The target was the 4Fe-4S-binding domain of NfuA, an Fe-S cluster biogenesis protein from Actinomycetes: MTIDQAQLEQLKQTLQADDYRLDVDVQGDSADVAIVAGPDACEECLVPKPLMQSMLAPVLGVQPDSIRLTYPTDKA

The starting binder was a nanobody, numbered here sequentially along its chain: QVQLVESGGGLVQTGGSLRLSCAASGRTDSIYTMGWFRQAPGKEREFVSSINLVFGITFYANSVKGRFTISRDNAKNTVYLQMNSLKAEDTAVYYCAASTRPSLNRLLERRVSYWGQGTQVTVSS

Predicted starting complex, target first:
Amino acid sequence: MTIDQAQLEQLKQTLQADDYRLDVDVQGDSADVAIVAGPDACEECLVPKPLMQSMLAPVLGVQPDSIRLTYPTDKA
Amino acid sequence: QVQLVESGGGLVQTGGSLRLSCAASGRTDSIYTMGWFRQAPGKEREFVSSINLVFGITFYANSVKGRFTISRDNAKNTVYLQMNSLKAEDTAVYYCAASTRPSLNRLLERRVSYWGQGTQVTVSS
């Protein structure tokens, strides 16, 4: 599986502009992804998880349902 | 500079439908997100809906989900708000808004770069 580093960097910069940090760990055909909200981020304003998974999948070279996605609102 | 021009407002009975349009002109290639806010008399302006023009992702306020649909034309210069099952509480001035800032959030009022003039929607019994 091949990560698209340019698109991944673009996604990271887009999220950083709204004070999120994107943490990515690709393992074979799956990935662990966390989006961590900083103090100025709107935690409930992100796109829904299924859409984020669909956007991440081609960038990370995995299937959308193979992405374990953690949002800032998880465990609220 | 970007100019936003709303149209399609008016008077409609409860349960009726209206379709608002917002045409963008000028440096429209800089627009990342477009959306709608509304303000009823004596209330703060509130978010209604937005569409990310880069990814096509839509957001809706809870009060309008299932009743309103935001869409855009293929040229990305005009967005529409289809308002169905209108209620008295939908009465407000509806403002088109645009942001030039990349984002994966719904449109936030503090991020709006350009506002339209507003179009009145009045829902009567």
């Amino acid at each position: 599986m091949t990560i698209d580093q340019a698109q991944l960097e673009q996604l990271k910069q887009t999220l950083q502009a709204d004070d999120y940090r994107l943490d990515v760990d690709v393992q074979g055909d799956s990935a662990d992804v966390a989006i961590v909200a900083g103090p100025d981020a709107c935690e409930e304003c992100l796109v829904p998880k299924p859409l984020m998974q669909s956007m991440l999948a081609p960038v990370l070279g995995v299937q959308p349902d193979s992405i374990r996605l953690t949002y800032p609102t998880d465990k609220a | 500079q970007v100019q936003l021009v709303e149209s399609g407002g008016g008077l409609v009975q409860t349960g009726g439908s209206l379709r608002l349009s917002c045409a963008a002109s000028g440096r429209t290639d800089s627009i990342y997100t477009m959306g709608w806010f509304r303000q009823a008399p004596g209330k703060e302006r509130e978010f209604v809906s937005s569409i990310n023009l880069v990814f096509g992702i839509t957001f809706y306020a809870n009060s309008v989900k299932g009743r309103f649909t935001i869409s855009r034309d293929n040229a990305k210069n005009t967005v529409y708000l289809q308002m169905n099952s209108l209620k008295a509480e939908d009465t407000a001035v509806y403002y088109c808004a645009a942001s030039t800032r990349p984002s994966l959030n719904r449109l936030l009022e503090r991020r709006v770069s350009y506002w339209g003039q507003g179009t009145q929607v009045t829902v009567s019994s």

The site combined helical target residues, including L15, D18, L51, M52 and M55, with Y20 on a strand and loop residues between D40 and P48. From the binder's CDR2, F55, I57 and F59 rested on the target's L46, V47, L51 and M55. Its CDR3 reached the target's A17, D18 and Y20 and hydrogen-bonded to the loop's backbone.

Every structure and outcome here was computed, and no affinity was measured.

## Round 1

We begin with N to Q at position 105 of the binder, in CDR3, whose predicted effect was negative. The asparagine had hydrogen-bonded to the target's Y20 and lain against C45. Glutamine offers the same amide one carbon farther out, yet the model could not place this variant reliably, suggesting that reach mattered.

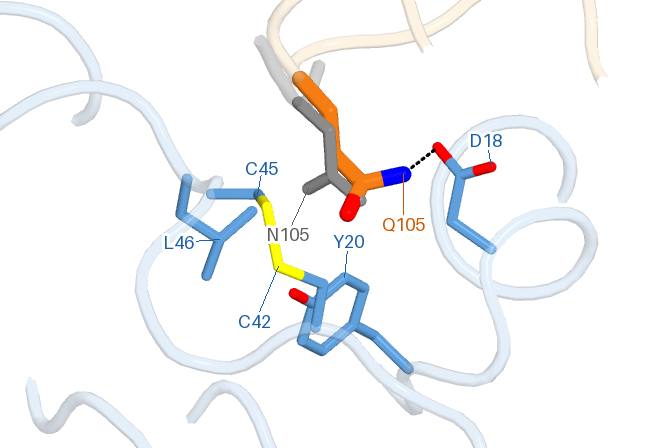
N to Q at position 105, with the old side chain gray, the new one orange, and target residues including D18, Y20 and C45 blue. Throughout, dashed lines are the polar contacts of just the one model drawn; the text follows the consensus of the predictions, so the two can differ.

## Round 2

Changing P to V at position 102, also in CDR3, was predicted to be deleterious. The proline only grazed the target's T14 and D18, but with valine the complex became uncertain. Proline's ring restricts the backbone, so its job may have been to shape the loop.

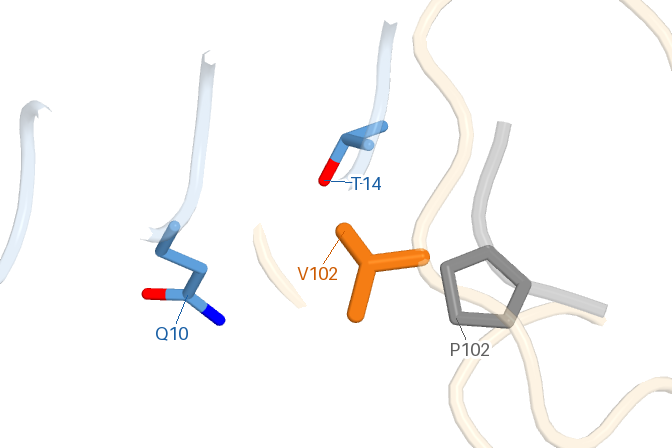
P to V at position 102, beside target Q10 and T14.

## Round 3

With P to M at position 102, the binder was less likely to bind, by the model. No dependable arrangement emerged. A long, flexible side chain had now fared like a short, branched one, which pointed again to the missing ring.

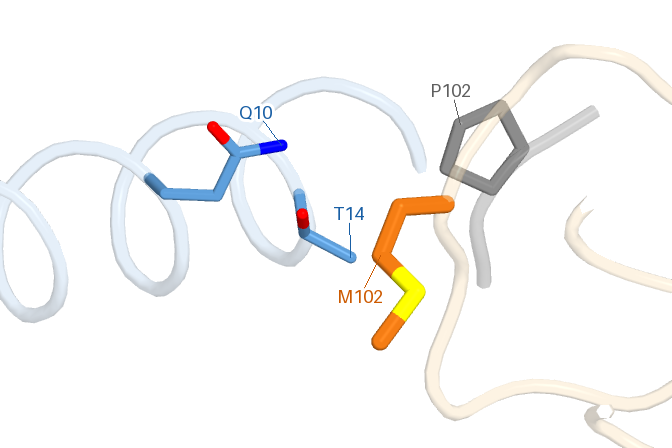
P to M at position 102, with target Q10 and T14.

## Round 4

N to M at position 105 had a negative predicted effect. Methionine is longer than asparagine and lacks the amide that bonded to the target's Y20. Either difference could have mattered, since the modelled complex was too uncertain to inspect.

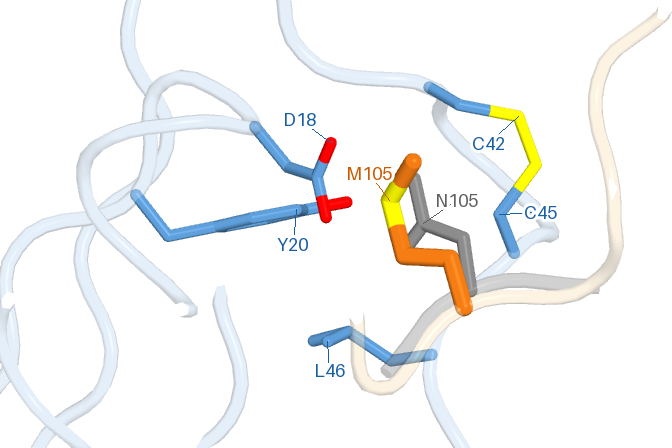
N to M at position 105, near target D18, Y20 and C45.

## Round 5

L to R at position 108, in CDR3, was predicted to be beneficial, and this design became the current lead. Leucine had just brushed the target's C45, whereas arginine lay against both C42 and C45. The binder's N105 also gained contact with target D18. Arginine's longer side chain plausibly covered more of the cysteine-bearing loop.

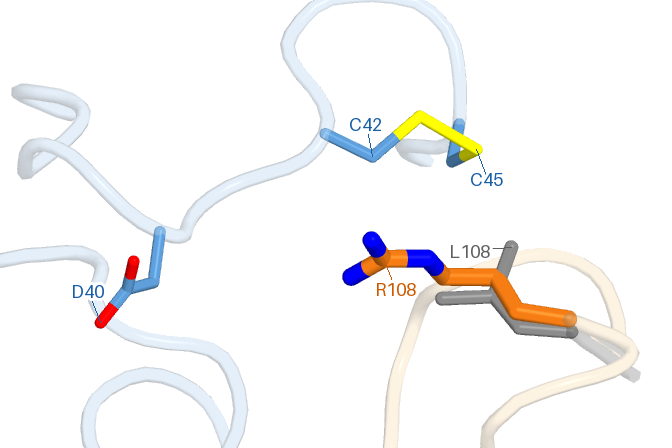
L to R at position 108, beside target D40, C42 and C45.

## Round 6

For L to Y at position 104, in CDR3, the predicted effect was negative against the current lead. Leucine had nestled against the target's L15 and M55, with a backbone-to-backbone hydrogen bond to V47. Tyrosine additionally reached target L11 and T14, but that bond disappeared.

The binder's N105 traded its bond to target Y20 for bonds to D18 and the V47 backbone, and the binder's F55 left target M55. The bulky ring apparently made room by rearranging its neighbours.

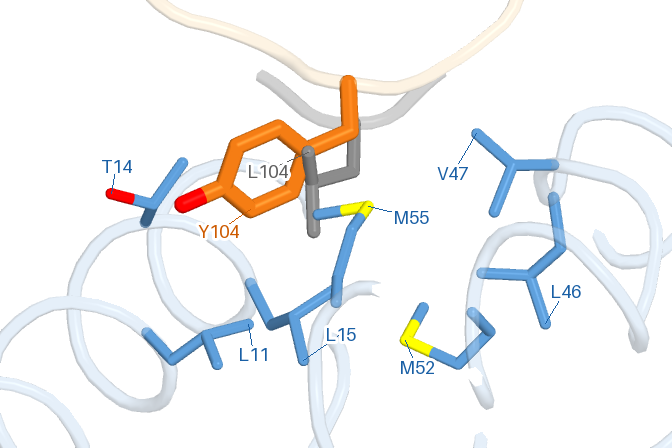
L to Y at position 104, among target L11, T14, L15, V47 and M55.

## Round 7

R to K at position 108 was predicted to be strongly deleterious. The charge stayed, but the model no longer settled on a complex. Arginine's contact with the target's C42 and C45 may have depended on its reach and flat guanidinium group, which lysine cannot reproduce.

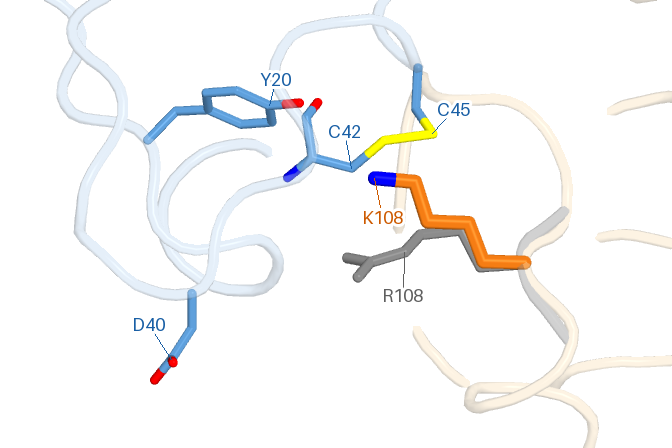
R to K at position 108, laid onto the earlier design's pose, with target D40, C42 and C45.

## Round 8

S to T at position 103, in CDR3, made the binder much more likely to bind, by the model, and was carried forward. Both residues hydrogen-bonded to the target's D18, and the binder's neighbouring L104 now also pressed against target V47. Threonine keeps the hydroxyl while adding a methyl branch, which may have steadied the loop.

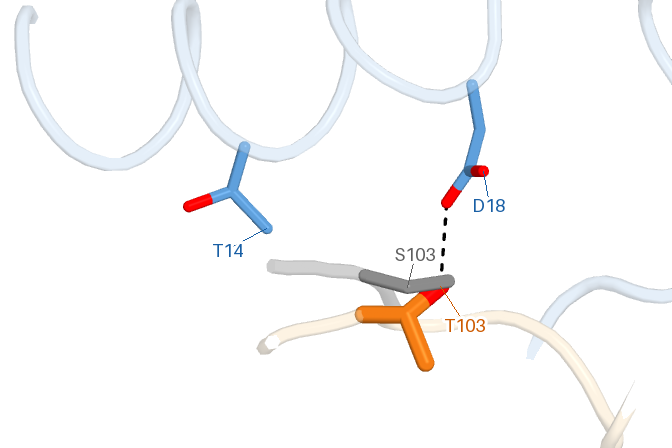
S to T at position 103, beside target T14 and D18.

## Round 9

The predicted effect of N to H at position 105 was strongly negative. In the current lead, asparagine sat against the target's D18, Y20 and C45 and hydrogen-bonded to Y20. Histidine can form hydrogen bonds too, but no trustworthy complex resulted, perhaps because its ring needed more room.

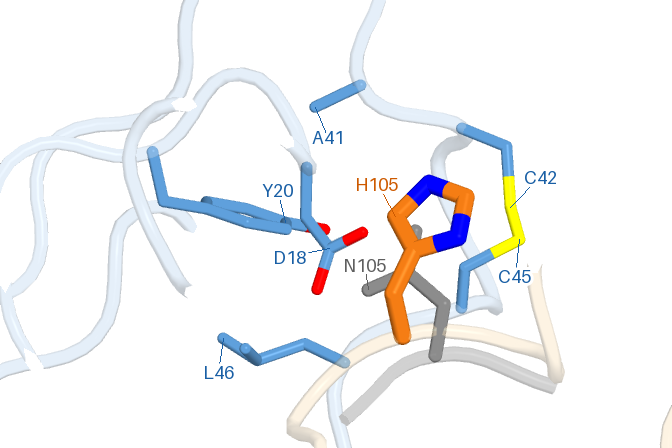
N to H at position 105, among target D18, Y20, C42 and C45.

## Round 10

N to R at position 105 left the binder far less likely to bind, by the model. A positive charge near the target's D18 might seem attractive, but the binder's placement became uncertain. Arginine was probably too long for the space asparagine had filled.

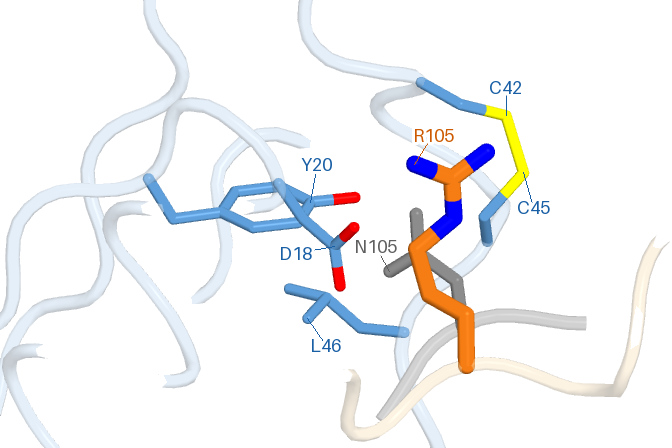
N to R at position 105, near target D18, Y20 and C45.

## Round 11

In CDR2, F to L at position 59 was predicted to be highly deleterious. Phenylalanine had rested on the target's L46 and V47, and with leucine the model found no reliable fit. Both are hydrophobic, so the broad aromatic face was probably what this patch favored.

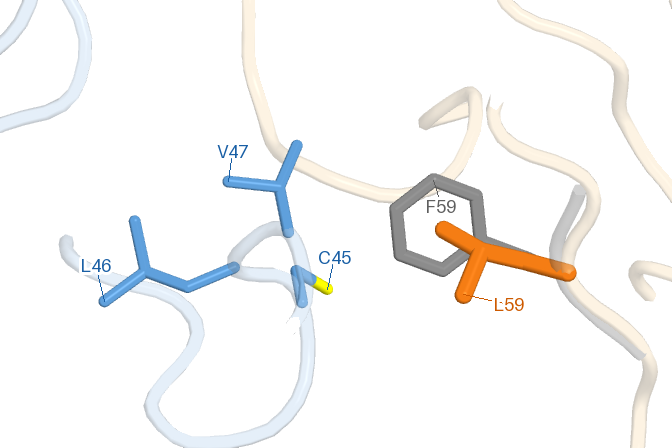
F to L at position 59, laid onto the earlier design's pose, with target C45, L46 and V47.

## Round 12

L to V at position 104 had a large negative predicted effect. In the current lead, leucine touched the target's L15, V47, M52 and M55. Valine is shorter and branches next to the backbone, so it may have filled that hydrophobic cluster poorly. Its own contacts could not be established.

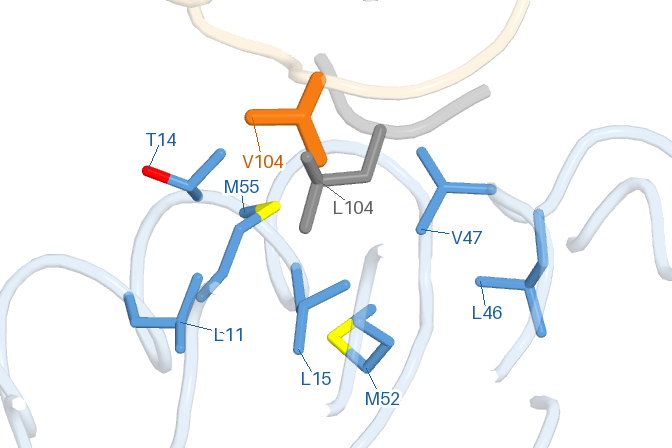
L to V at position 104, among target L15, V47, M52 and M55.

## Round 13

F to I at position 55, in CDR2, had a positive predicted effect and gave the new current lead. Phenylalanine had touched the target's L51 and M55, while isoleucine kept only L51. A smaller side chain may have sat more comfortably against the helix, but the contacts alone did not explain the gain.

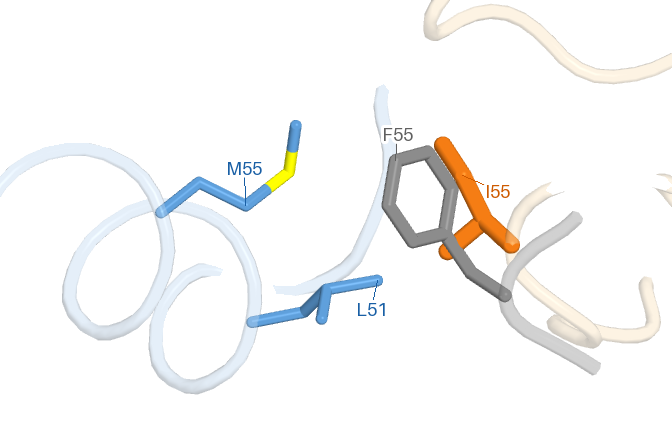
The binder's F to I at position 55, beside target L51 and M55.

## Round 14

With R to I at position 106, in CDR3, the binder was much less likely to bind, by the model. Arginine had lain along the target's C45, and their backbones had shared a hydrogen bond. Isoleucine could in principle keep that bond, but the complex became uncertain, perhaps because branching near the backbone hindered the pairing.

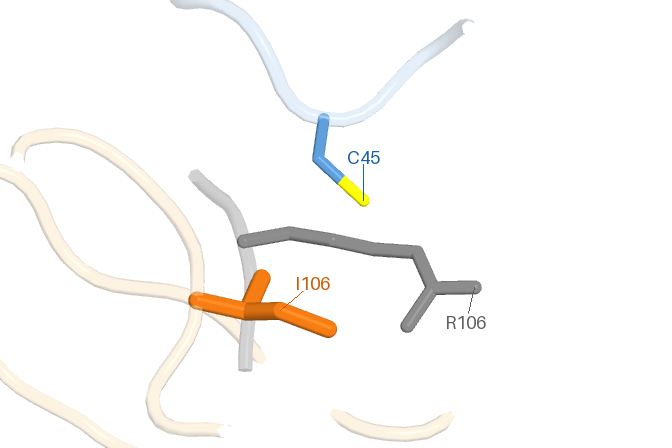
R to I at position 106, next to target C45.

## Round 15

L to I at position 104 was predicted to be strongly deleterious. The two are isomers, yet only leucine yielded a credible complex, touching the target's L15, M52 and M55 and bonding to the V47 backbone. Together with tyrosine and valine, this suggested that exact shape mattered beyond hydrophobicity.

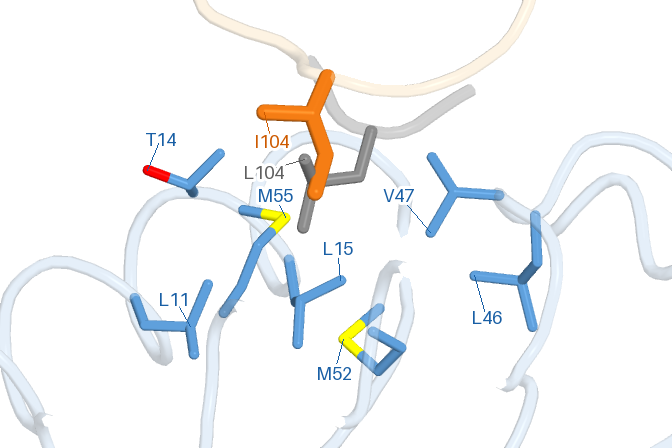
L to I at position 104, among target L15, V47, M52 and M55.

## Round 16

For N to W at position 105, the predicted effect was sharply negative, and the binder could not be placed with confidence. Every replacement tried here was larger than asparagine, consistent with a snug space between the target's D18, Y20 and C45.

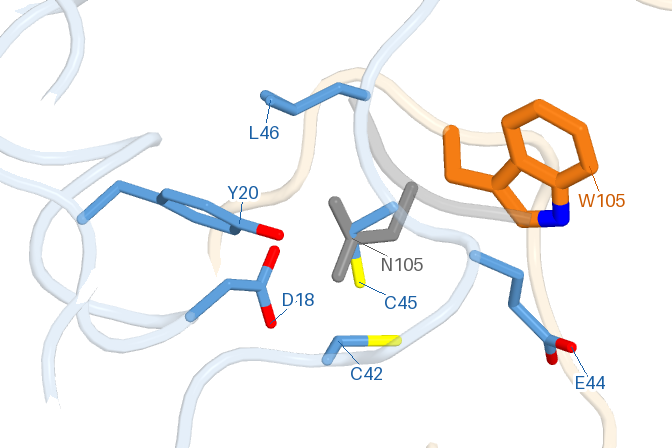
N to W at position 105, near target D18, Y20, E44 and C45.

## Round 17

R to Y at position 110, in CDR3, made the binder far less likely to bind, by the model. Arginine had only skimmed the target's D40. Tyrosine hydrogen-bonded to target D18, and the binder's I55 gained contact with target M55.

However, the binder's R101 lost the current lead's salt bridge to target D18 and hydrogen bond to the A17 backbone, while the binder's R108 lost a bond to the target's D40 backbone. The new bond seemed to come at the expense of a more valuable network.

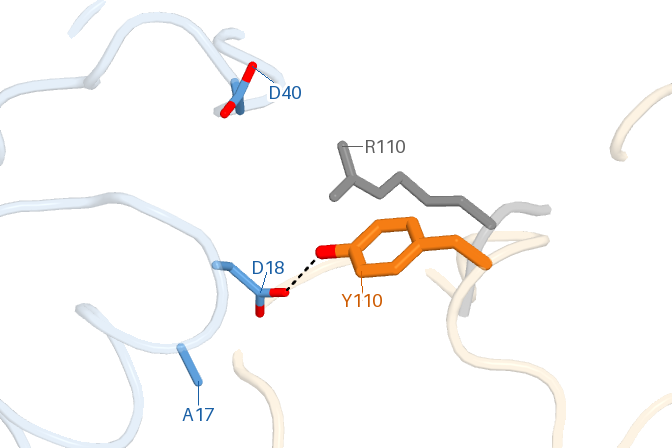
R to Y at position 110, with target A17, D18 and D40.

## Round 18

L to P at position 104 was predicted to be severely deleterious. Proline touched the target's V47 and M55 but gave up L15 and M52, and the backbone bond to V47 vanished, as expected for a residue with no backbone NH to donate.

The binder's R101 and T103 also lost their hydrogen bonds to target A17 and D18, respectively. New links, from binder N105 to target L46 and V47 and from binder R110 to target D40, evidently did not compensate.

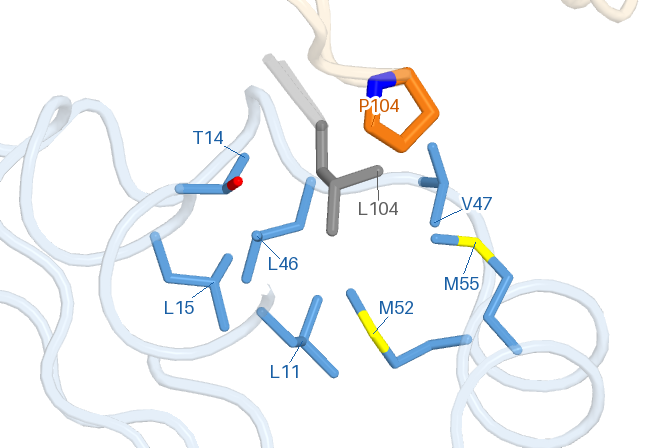
L to P at position 104, among target L15, V47, M52 and M55.

## Round 19

T to I at position 103 had a strongly negative predicted effect, leaving no dependable complex. Isoleucine branches like threonine but lacks the hydroxyl that bonded to the target's D18. Branching therefore seemed useful only alongside that polar group.

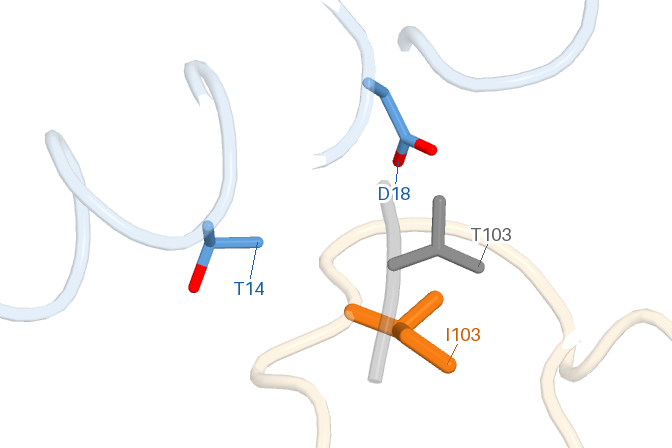
T to I at position 103, beside target T14 and D18.

## The resulting design

The best design carried L to R at position 108, S to T at position 103 and F to I at position 55. By the model, it was far more likely to bind than the start, and its predicted interface was confident.

Its sequence was: QVQLVESGGGLVQTGGSLRLSCAASGRTDSIYTMGWFRQAPGKEREFVSSINLVIGITFYANSVKGRFTISRDNAKNTVYLQMNSLKAEDTAVYYCAASTRPTLNRLRERRVSYWGQGTQVTVSS

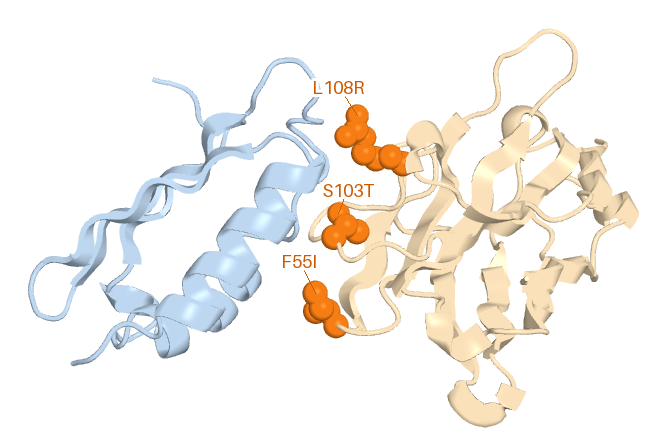
The whole final complex, with the target pale blue, the binder pale orange, and side chains that differ from the start as orange spheres.

So what did this target want? The predictions favored a CDR3 anchored by leucine at 104, against the target's L15, M52 and M55, with backbone bonds from binder 104 and 106 to target V47 and C45. They favored a compact amide at binder 105 facing target Y20, and threonine's hydroxyl at 103 facing D18, which the binder's R101 and R111 also held through salt bridges. Arginine suited binder positions 106 and 108 along the target's cysteine-bearing loop. In CDR2, the preference was phenylalanine at 59 over target L46 and V47, and isoleucine at 55 against L51.

The predictions argued against enlarging binder position 105, reshaping 104, removing the proline at 102 or the hydroxyl at 103, and gaining a bond at the cost of the network around the target's D18. Even close substitutes, such as lysine at binder 108 or isoleucine at 104, were predicted to be costly.